# Substitutions in a nanobody modeled against an anti-sigma factor antagonist

Target, an anti-sigma factor antagonist from Actinomycetes (possibly one domain of it): MTTPLEITVQHRDQAAVLAITGEIDMSNADRLRAALEAALLPDEQLVVDLTGVDYLDSSGLAVLLPQARRLRVLASAMLRKTLTVGGLTALTDVEFR

Starting binder, a 126-residue nanobody: EVQLVESGGGLVQPGGSLRLSCAASGRTSDIYYMAWFRQAPGQEREFVAGILWDVDVKLYADSVRGRFTNSRDNSKNTLYLQMNSLRAEDTAVYYCAAITDSRRGGFYLSPYYDYWGQGTLVTVSS

A model of the two together, with the target as the first chain:
């Protein structure tokens, strides 16, 4: 059984926003990676909106970290420790809400 | 080469439902991304919903979130769009599109799609 993951996209003001809702773990991390790769454009940053994500483990971090220089991240405060200890906040802008 | 044929459009009242189909034929094993776009009169084509074919990841425009659902049959040759809670602003010609080259970003941008169907009209009106 795959953990539910909902992904939406909007493109405004020359930026795409990929909004994710649900939980990210080993069962669906490949789906997140595929969505990121499909959304990214050369020489553009992608906004990844994780404010609807209330759990993200090391498999989710492994998807985000290689792309960090091409991302700007919005996240809920619930992910602050995970993203800080996991190193994402050192590599790119992460805004907590 | 890939050929795409849409069907299922029609006239429906606000709040109603409609199911669109897109039959793919030809070199369907080459499909990377497949999507629905729509175009209302005087507007540009806009992304509605898509599937990342190999991993069966479903993606939606924010404007249709929770109302539209993508799916495909077991053979991977037909893409469906279930449209619920239809609104007047959903009135448009709906197009099926596919990308068959190497994976590219920008799945939400119509110029990045290689193949297009002829479109099916959806009218939401009282």
């Amino acid at each position: 059984m795959t953990t539910p993951l909902e992904i939406t996209v909007q493109h405004r003001d020359q930026a795409a926003v990929l909004a994710i809702t649900g939980e990210i773990d080993m069962s669906n991390a490949d789906r997140l990676r595929a969505a990121l790769e499909a959304a990214l454009l050369p020489d553009e940053q992608l906004v990844v909106d994780l404010t609807g994500v209330d759990y993200l483990d090391s498999s989710g971090l492994a998807v985000l970290l290689p792309q960090a220089r091409r991302l700007r991240v919005l996240a809920s405060a619930m992910l602050r420790k995970t993203l800080t200890v996991g190193g994402l906040t050192a590599l790119t802008d992460v805004e907590f809400r | 080469e890939v050929q795409l044929v849409e069907s299922g459009g029609g006239l429906v009242q606000p709040g109603g439902s409609l199911r669109l189909s897109c039959a793919a034929s030809g070199r369907t094993s080459d499909i990377y991304y497949m999507a629905w776009f729509r175009q209302a009169p005087g507007q540009e084509r806009e992304f509605v919903a898509g599937i990342l074919w190999d991993v069966d990841v479903k993606l939606y425009a924010d404007s249709v979130r929770g109302r539209f659902t993508n799916s495909r049959d077991n053979s991977k040759n037909t893409l469906y769009l279930q449209m619920n809670s239809l609104r007047a602003e959903d009135t448009a010609v709906y197009y099926c599109a596919a990308i068959t080259d190497s994976r590219r970003g920008g799945f939400y941008l119509s110029p990045y799609y290689d193949y297009w169907g002829q479109g099916t009209l959806v009218t939401v009106s009282s």

The site spanned a target strand around Ile7 and Val9, a helix running through Arg31 and Ala38, and the loop containing Leu41. The binder's framework paired with the strand, CDR2 lay against the strand and helix, and CDR3 covered a hydrophobic patch at the helix's end. Numbering is sequential along each chain, without an antibody scheme.

All structures here were modeled, and every effect on binding is a prediction, not a measurement. Each trial altered the current lead, initially the starting binder, and was compared with it.

## Trial 1: p.Leu52Met/p.Val57Glu

Computed binding went down with this CDR2 pair. Leu52 had packed on target Ala34 and Ala38, whereas Met52 lay against Glu37. Glu57 kept valine's contact with target Arg31 and added Ala34, but formed no salt bridge. The binder shifted, gaining a hydrogen bond from Tyr32 to target Glu37 while its Phe107 left target Val9, Leu18 and Ala39. The new contacts apparently did not compensate.

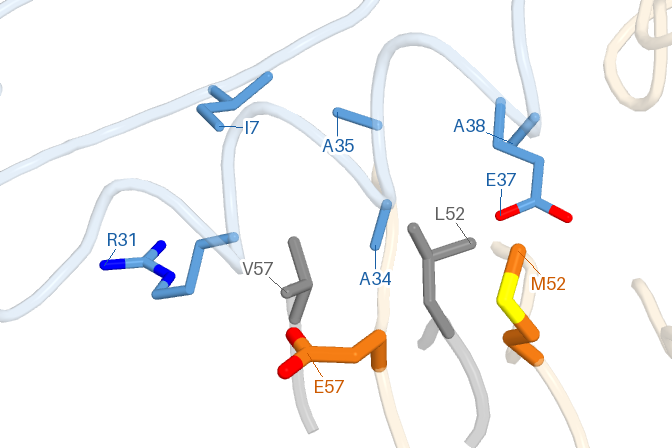
p.Leu52Met/p.Val57Glu near target Arg31, Ala34, Glu37 and Ala38, with old side chains gray, new ones orange and target residues blue. Only one of the repeated predictions is pictured each time, with dashes for its possible hydrogen bonds; the text goes by what most predictions agree on, which may be fewer bonds.

## Trial 2: p.Leu59Lys

This CDR2 substitution sent computed binding sharply down, and no reliable pose emerged. Leu59 had rested on target Ile7, a nonpolar neighbor that probably offered nothing to offset lysine's charge.

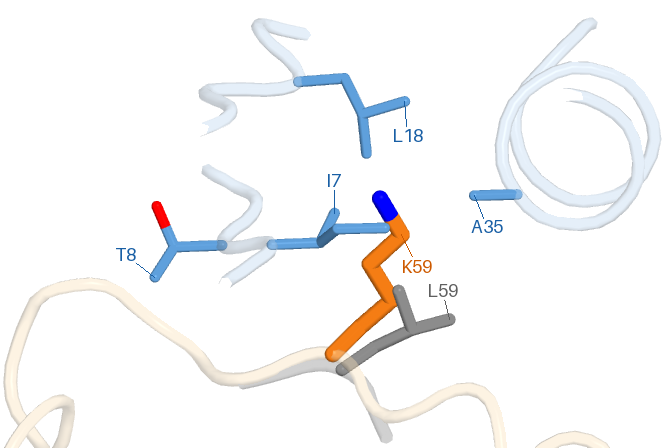
p.Leu59Lys overlaid on the earlier pose, near target Ile7, Thr8 and Leu18.

## Trial 3: p.Arg103Tyr/p.Tyr108Pro

Computed binding fell steeply, leaving the binder's placement uncertain. In CDR3, Arg103 had no consistent target contact, but Tyr108 had touched target Val9, His11, Ala16 and Ala39 and hydrogen-bonded to the Ala39 backbone. Losing that ring seemed the likelier cause, though neither change was tested alone.

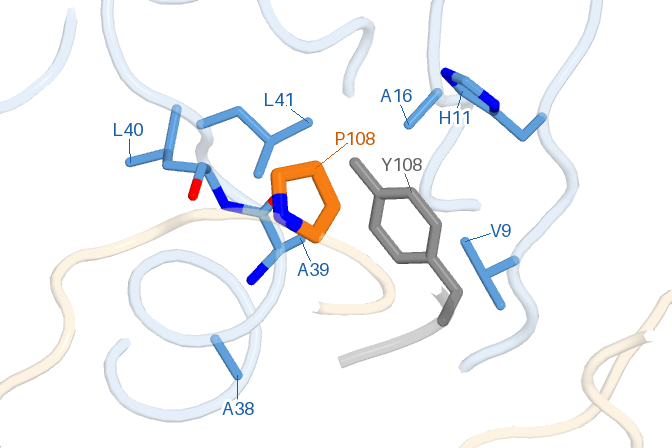
p.Tyr108Pro overlaid on the earlier pose, near target Val9, His11, Ala16 and Ala39.

## Trial 4: p.Leu59Pro

Computed binding went up, and this variant became the current lead. Proline packed on target Ile7 just as leucine had, so contacts did not explain the gain. Its nonpolar ring restricts the backbone and may have steadied neighboring binder Tyr60, which hydrogen-bonded to the target strand.

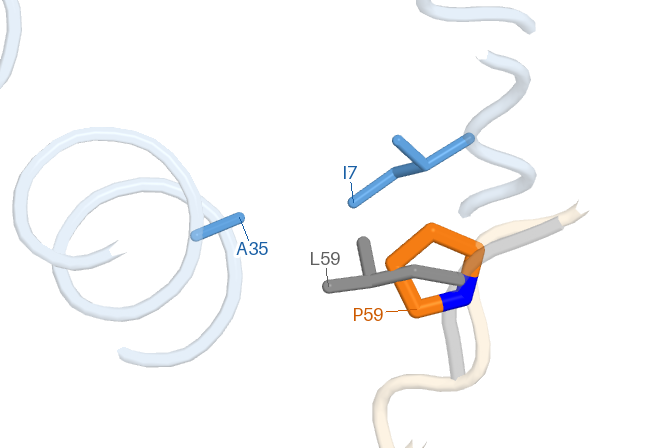
p.Leu59Pro beside target Ile7 and Ala35.

## Trial 5: p.Tyr32Val/p.Asp56Ser

The pair left computed binding about level and was not kept. CDR1 position 32 had no regular target contact with either residue, and CDR2 position 56 only grazed target Arg31 before and after. The aspartate's charge appeared to contribute little there.

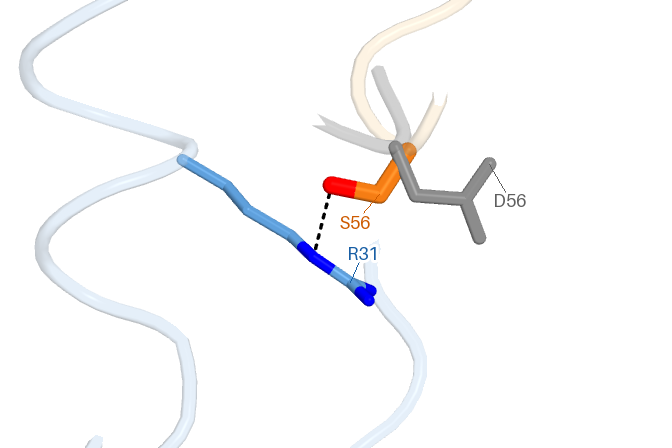
p.Asp56Ser beside target Arg31.

## Trial 6: p.Phe107Met/p.Tyr112Phe

These CDR3 changes lowered computed binding. Met107 kept phenylalanine's packing and backbone hydrogen bond with target Ala38 but lost Val9, Leu18 and Ala39. Position 112, now lacking its hydroxyl, moved from target Leu41 to Pro42, and binder Tyr108 lost its bond to target Ala39. Either substitution could have been responsible.

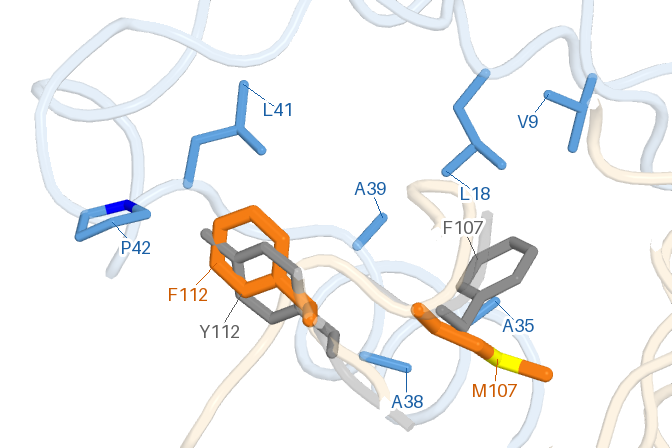
p.Phe107Met/p.Tyr112Phe near target Val9, Leu18, Ala38, Leu41 and Pro42.

## Trial 7: p.Gly106Asp/p.Tyr108Leu

A large drop in computed binding followed, with no dependable pose. CDR3 Gly106 had made a backbone hydrogen bond to target Ala38, a close approach that may leave no room for a side chain. Leucine also removed Tyr108's ring and hydroxyl from beside target Val9, Ala16 and Ala39.

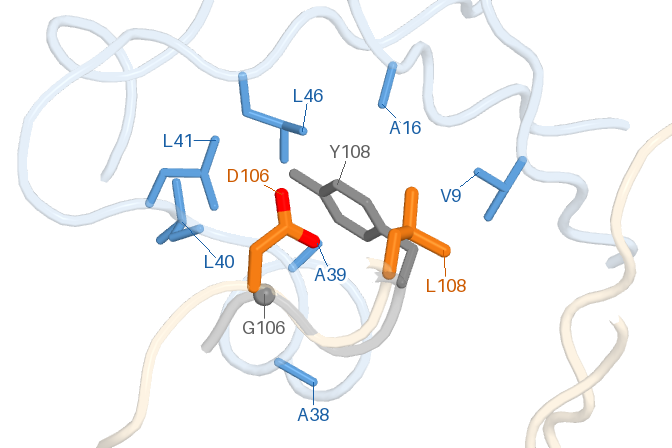
p.Gly106Asp/p.Tyr108Leu overlaid on the earlier pose, near target Val9, Ala38 and Ala39.

## Trial 8: p.Tyr32Phe/p.Gly106Tyr

Computed binding went far down, and the complex could not be modeled with confidence. Binder Tyr32 had no lasting target contact and had already tolerated valine. That pointed toward position 106, where a bulky ring plausibly obstructed the backbone's approach to target Ala38.

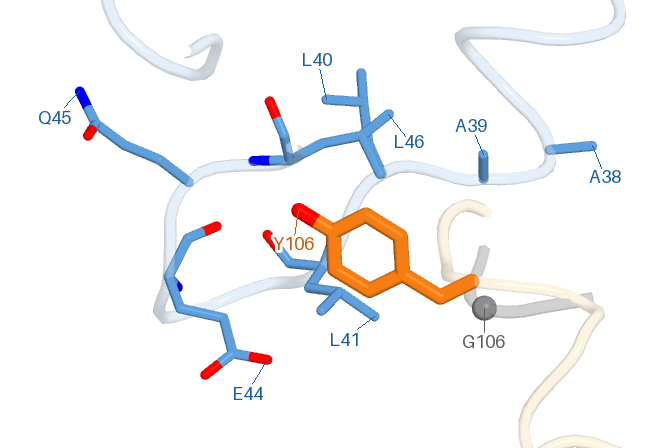
p.Gly106Tyr overlaid on the earlier pose, near target Ala38, Leu40 and Leu41.

## Trial 9: p.Gly105Pro/p.Leu109Tyr

With this CDR3 pair, computed binding declined. Gly105 had only brushed target Glu37, Ala38 and Leu40, while Pro105 packed against the last two. Tyr109 retained leucine's contact with target Leu41, which binder Tyr108 now also reached. The added contacts did not explain the decline, though proline may have strained the loop.

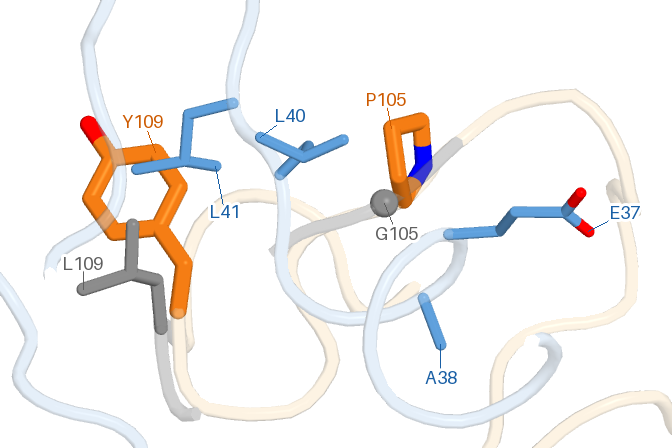
p.Gly105Pro/p.Leu109Tyr near target Glu37, Ala38, Leu40 and Leu41.

## Trial 10: p.Leu52Ile/p.Phe107Leu

Computed binding hardly moved, so the current lead stayed. Ile52 preserved the contacts with target Ala34 and Ala38. Leu107 held on to target Ala38 but lost Val9, Leu18 and Ala39, and binder Tyr108 lost its hydrogen bond. Similar losses had occurred in trial 6, so they alone seemed insufficient to explain that decline.

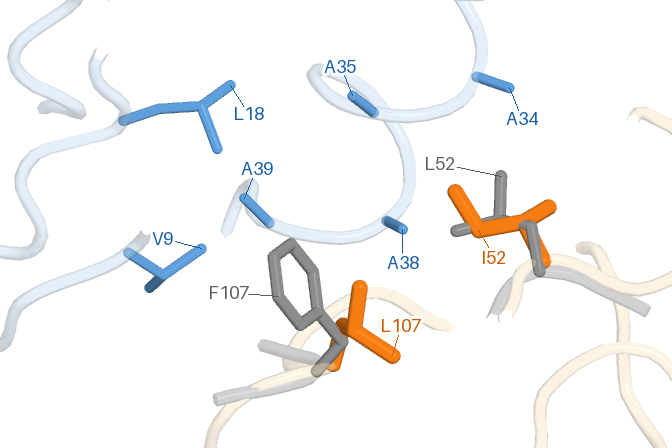
p.Leu52Ile/p.Phe107Leu near target Val9, Leu18, Ala34 and Ala38.

## Trial 11: p.Tyr32Ser/p.Tyr33Ser

Computed binding rose, and both CDR1 serines entered the current lead. Tyr33 had packed on target Ala38, but neither serine touched the target consistently. Contacts therefore gave no explanation. Removing two large rings may have let neighboring loops settle, though the credit could not be divided.

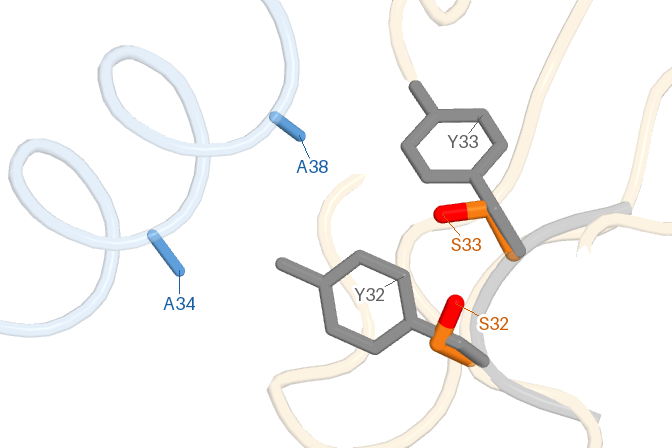
p.Tyr32Ser/p.Tyr33Ser near target Ala34 and Ala38.

## Trial 12: p.Ser32Tyr/p.Val57Ser

This combination drove computed binding far down and yielded no trustworthy pose. It restored a CDR1 ring at a position without steady target contact and removed the valine lying against target Arg31. Arginine's stem offers nonpolar surface, which a small, polar serine would probably cover poorly.

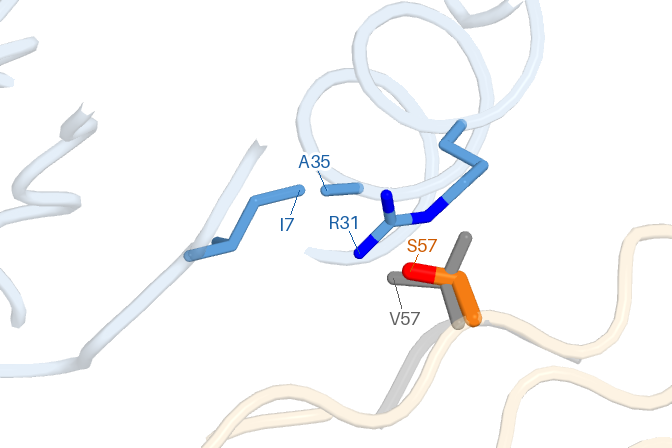
p.Val57Ser near target Ile7, Arg31 and Ala35.

## Trial 13: p.Leu52Ile

Computed binding was essentially unchanged, and leucine was retained. Both isomers packed on target Ala34, Ala35 and Ala38, suggesting that this alanine-rich helix face accepted either branching pattern.

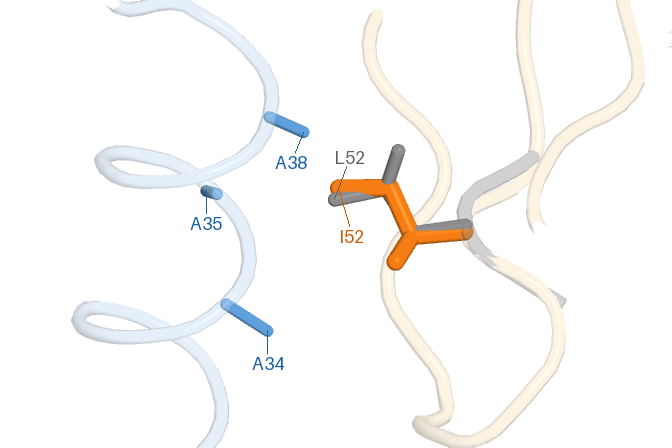
p.Leu52Ile against target Ala34, Ala35 and Ala38.

## Trial 14: p.Val57Ser/p.Tyr108Trp

Computed binding dropped heavily. Ser57 lost valine's contact with target Arg31 and merely skimmed Ile7. Trp108 covered target Val9, Ala16 and Ala39 and added His11, but lacked tyrosine's hydrogen bond to Ala39. Both losses may have mattered.

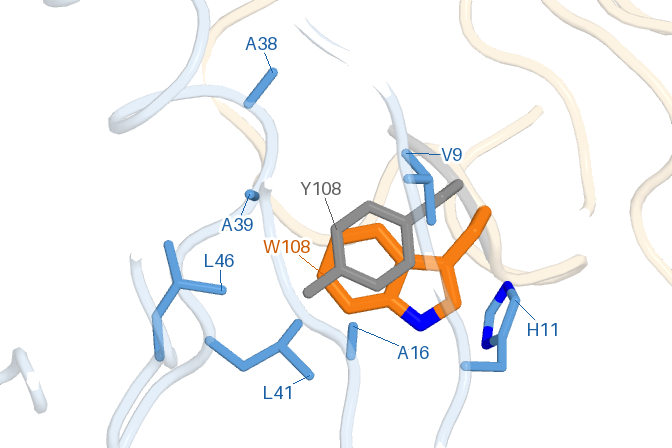
p.Tyr108Trp near target Val9, His11, Ala16 and Ala39.

## Trial 15: p.Val57Ser/p.Pro59Leu

Here computed binding went down sharply, without a credible pose. The pair removed Val57 from target Arg31 and undid the favorable proline beside target Ile7. Every Ser57 variant had fared much worse, which implicated the serine without isolating it.

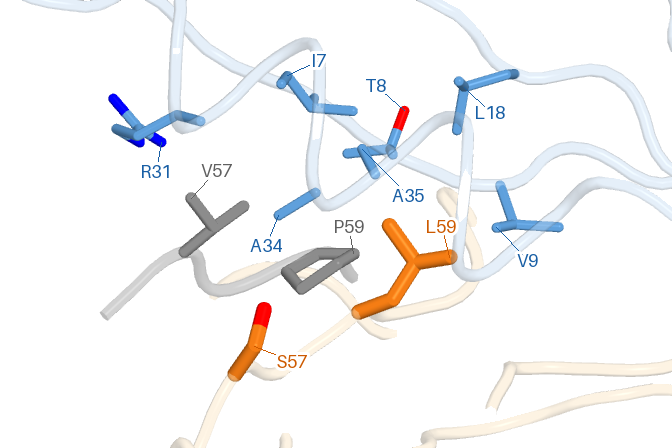
p.Val57Ser/p.Pro59Leu near target Ile7, Val9 and Arg31.

## Trial 16: p.Leu52Ser/p.Tyr108Phe

The result was a steep fall in computed binding and an unresolved pose. Serine removed most of the nonpolar side chain covering target Ala34, Ala35 and Ala38. Phenylalanine kept a ring at 108 but had no hydroxyl to offer the target's Ala39 backbone. The two effects could not be separated.

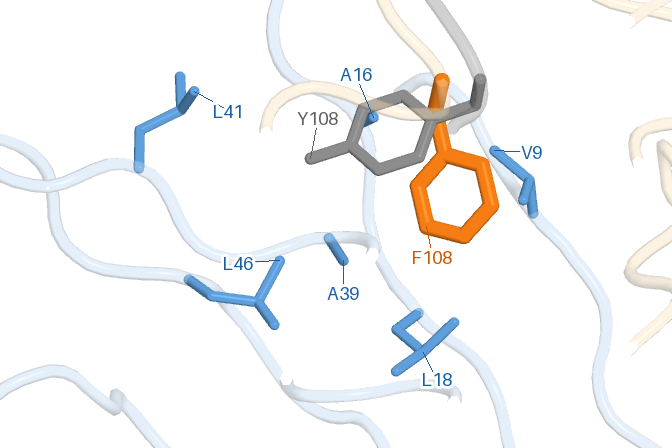
p.Tyr108Phe near target Val9, Ala16 and Ala39.

## Trial 17: p.Leu52Val/p.Tyr108Trp

Computed binding went down. The shorter Val52 lost target Ala35 and scarcely reached Ala34 and Ala38. Trp108 extended its packing to target Leu41 and Leu46, again without the Ala39 hydrogen bond. The milder loss than in trial 14, which shared Trp108, suggested that Ser57 had been costly there.

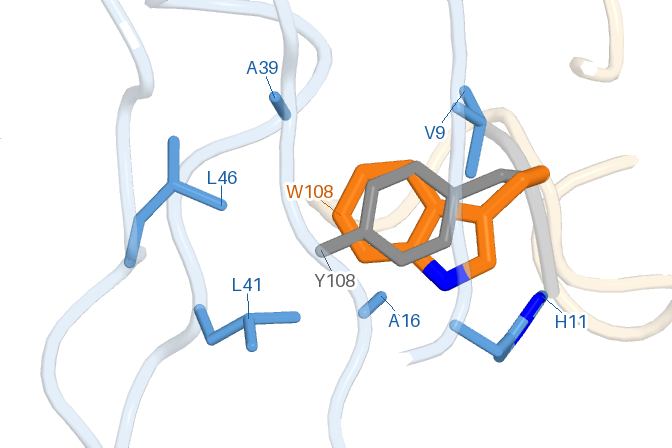
p.Tyr108Trp near target Val9, Ala39, Leu41 and Leu46.

## Trial 18: p.Leu52Ile/p.Val55Tyr

These CDR2 substitutions raised computed binding, and both joined the current lead. Val55 had touched target Ala34, whereas the longer Tyr55 packed on Asp30 and Arg31 and hydrogen-bonded to Asp30. Ile52 kept only target Ala38. In CDR3, Tyr108 gained target Leu46, and Tyr112 gained Leu41 and Pro42. Because Ile52 alone had been neutral, Tyr55 was the likely source of the gain.

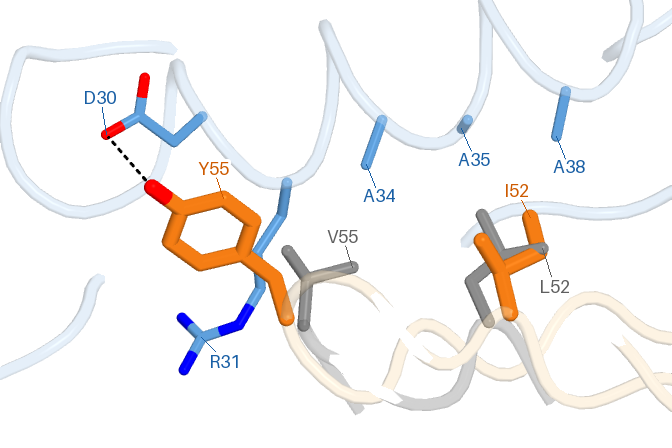
p.Leu52Ile/p.Val55Tyr near target Asp30, Arg31, Ala34 and Ala38.

## Trial 19: p.Ser32Tyr/p.Pro59Leu

Reverting these two positions took computed binding far down. Their own contacts were unchanged: Tyr32 made no steady one, and Leu59 still met target Ile7. However, binder Tyr55 lost target Asp30 and Arg31 and, along with Ile52, now lay against Ala34. The reversions appeared to act indirectly, by altering how CDR2 sat on the helix.

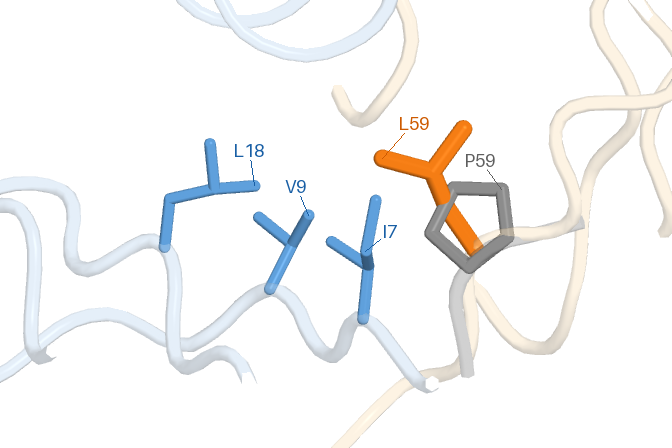
p.Pro59Leu near target Ile7, Val9 and Leu18.

## The resulting design

The best design came from trial 18 and carried p.Tyr32Ser/p.Tyr33Ser/p.Leu52Ile/p.Val55Tyr/p.Leu59Pro. Its computed binding was far above the starting binder's, and its interface was modeled with confidence.

Final sequence: EVQLVESGGGLVQPGGSLRLSCAASGRTSDISSMAWFRQAPGQEREFVAGIIWDYDVKPYADSVRGRFTNSRDNSKNTLYLQMNSLRAEDTAVYYCAAITDSRRGGFYLSPYYDYWGQGTLVTVSS

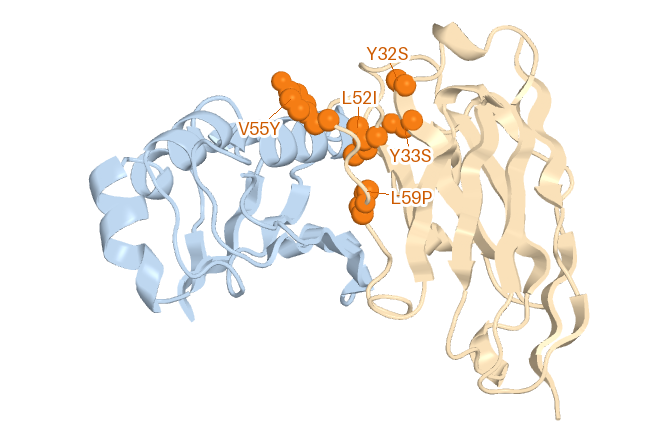
The whole final complex, with the target pale blue, the binder pale orange and side chains differing from the start as orange spheres.

## What the predictions favored against this target

Along the target strand, the predictions favored proline at binder position 59, against Ile7. The untested framework supplied the other contacts there: Tyr60 and Asp62 bonded to the strand's backbone, Asp62 also bonded to target Gln10, Phe47 packed on target Val9, and Arg65 formed a salt bridge with target Glu6.

On the target helix, they favored leucine or isoleucine at binder position 52 over Ala38, valine at 57 against Arg31, and tyrosine at 55 reaching Asp30. In CDR1, serines at 32 and 33 together did better than tyrosines.

In CDR3, they favored glycine at 106 for close backbone bonding to target Ala38 and Leu40. Position 107 suited phenylalanine, with leucine apparently tolerated. Tyrosine at 108 combined packing with a hydrogen bond to target Ala39, and Tyr112 covered target Leu41 and Pro42.

The clearest substitution to avoid was lysine at 59. Variants that put a side chain at 106, replaced Tyr108 or Val57, or shortened residue 52 also lowered computed binding, although that evidence came from paired changes. Extra contacts alone did not reliably predict an improvement.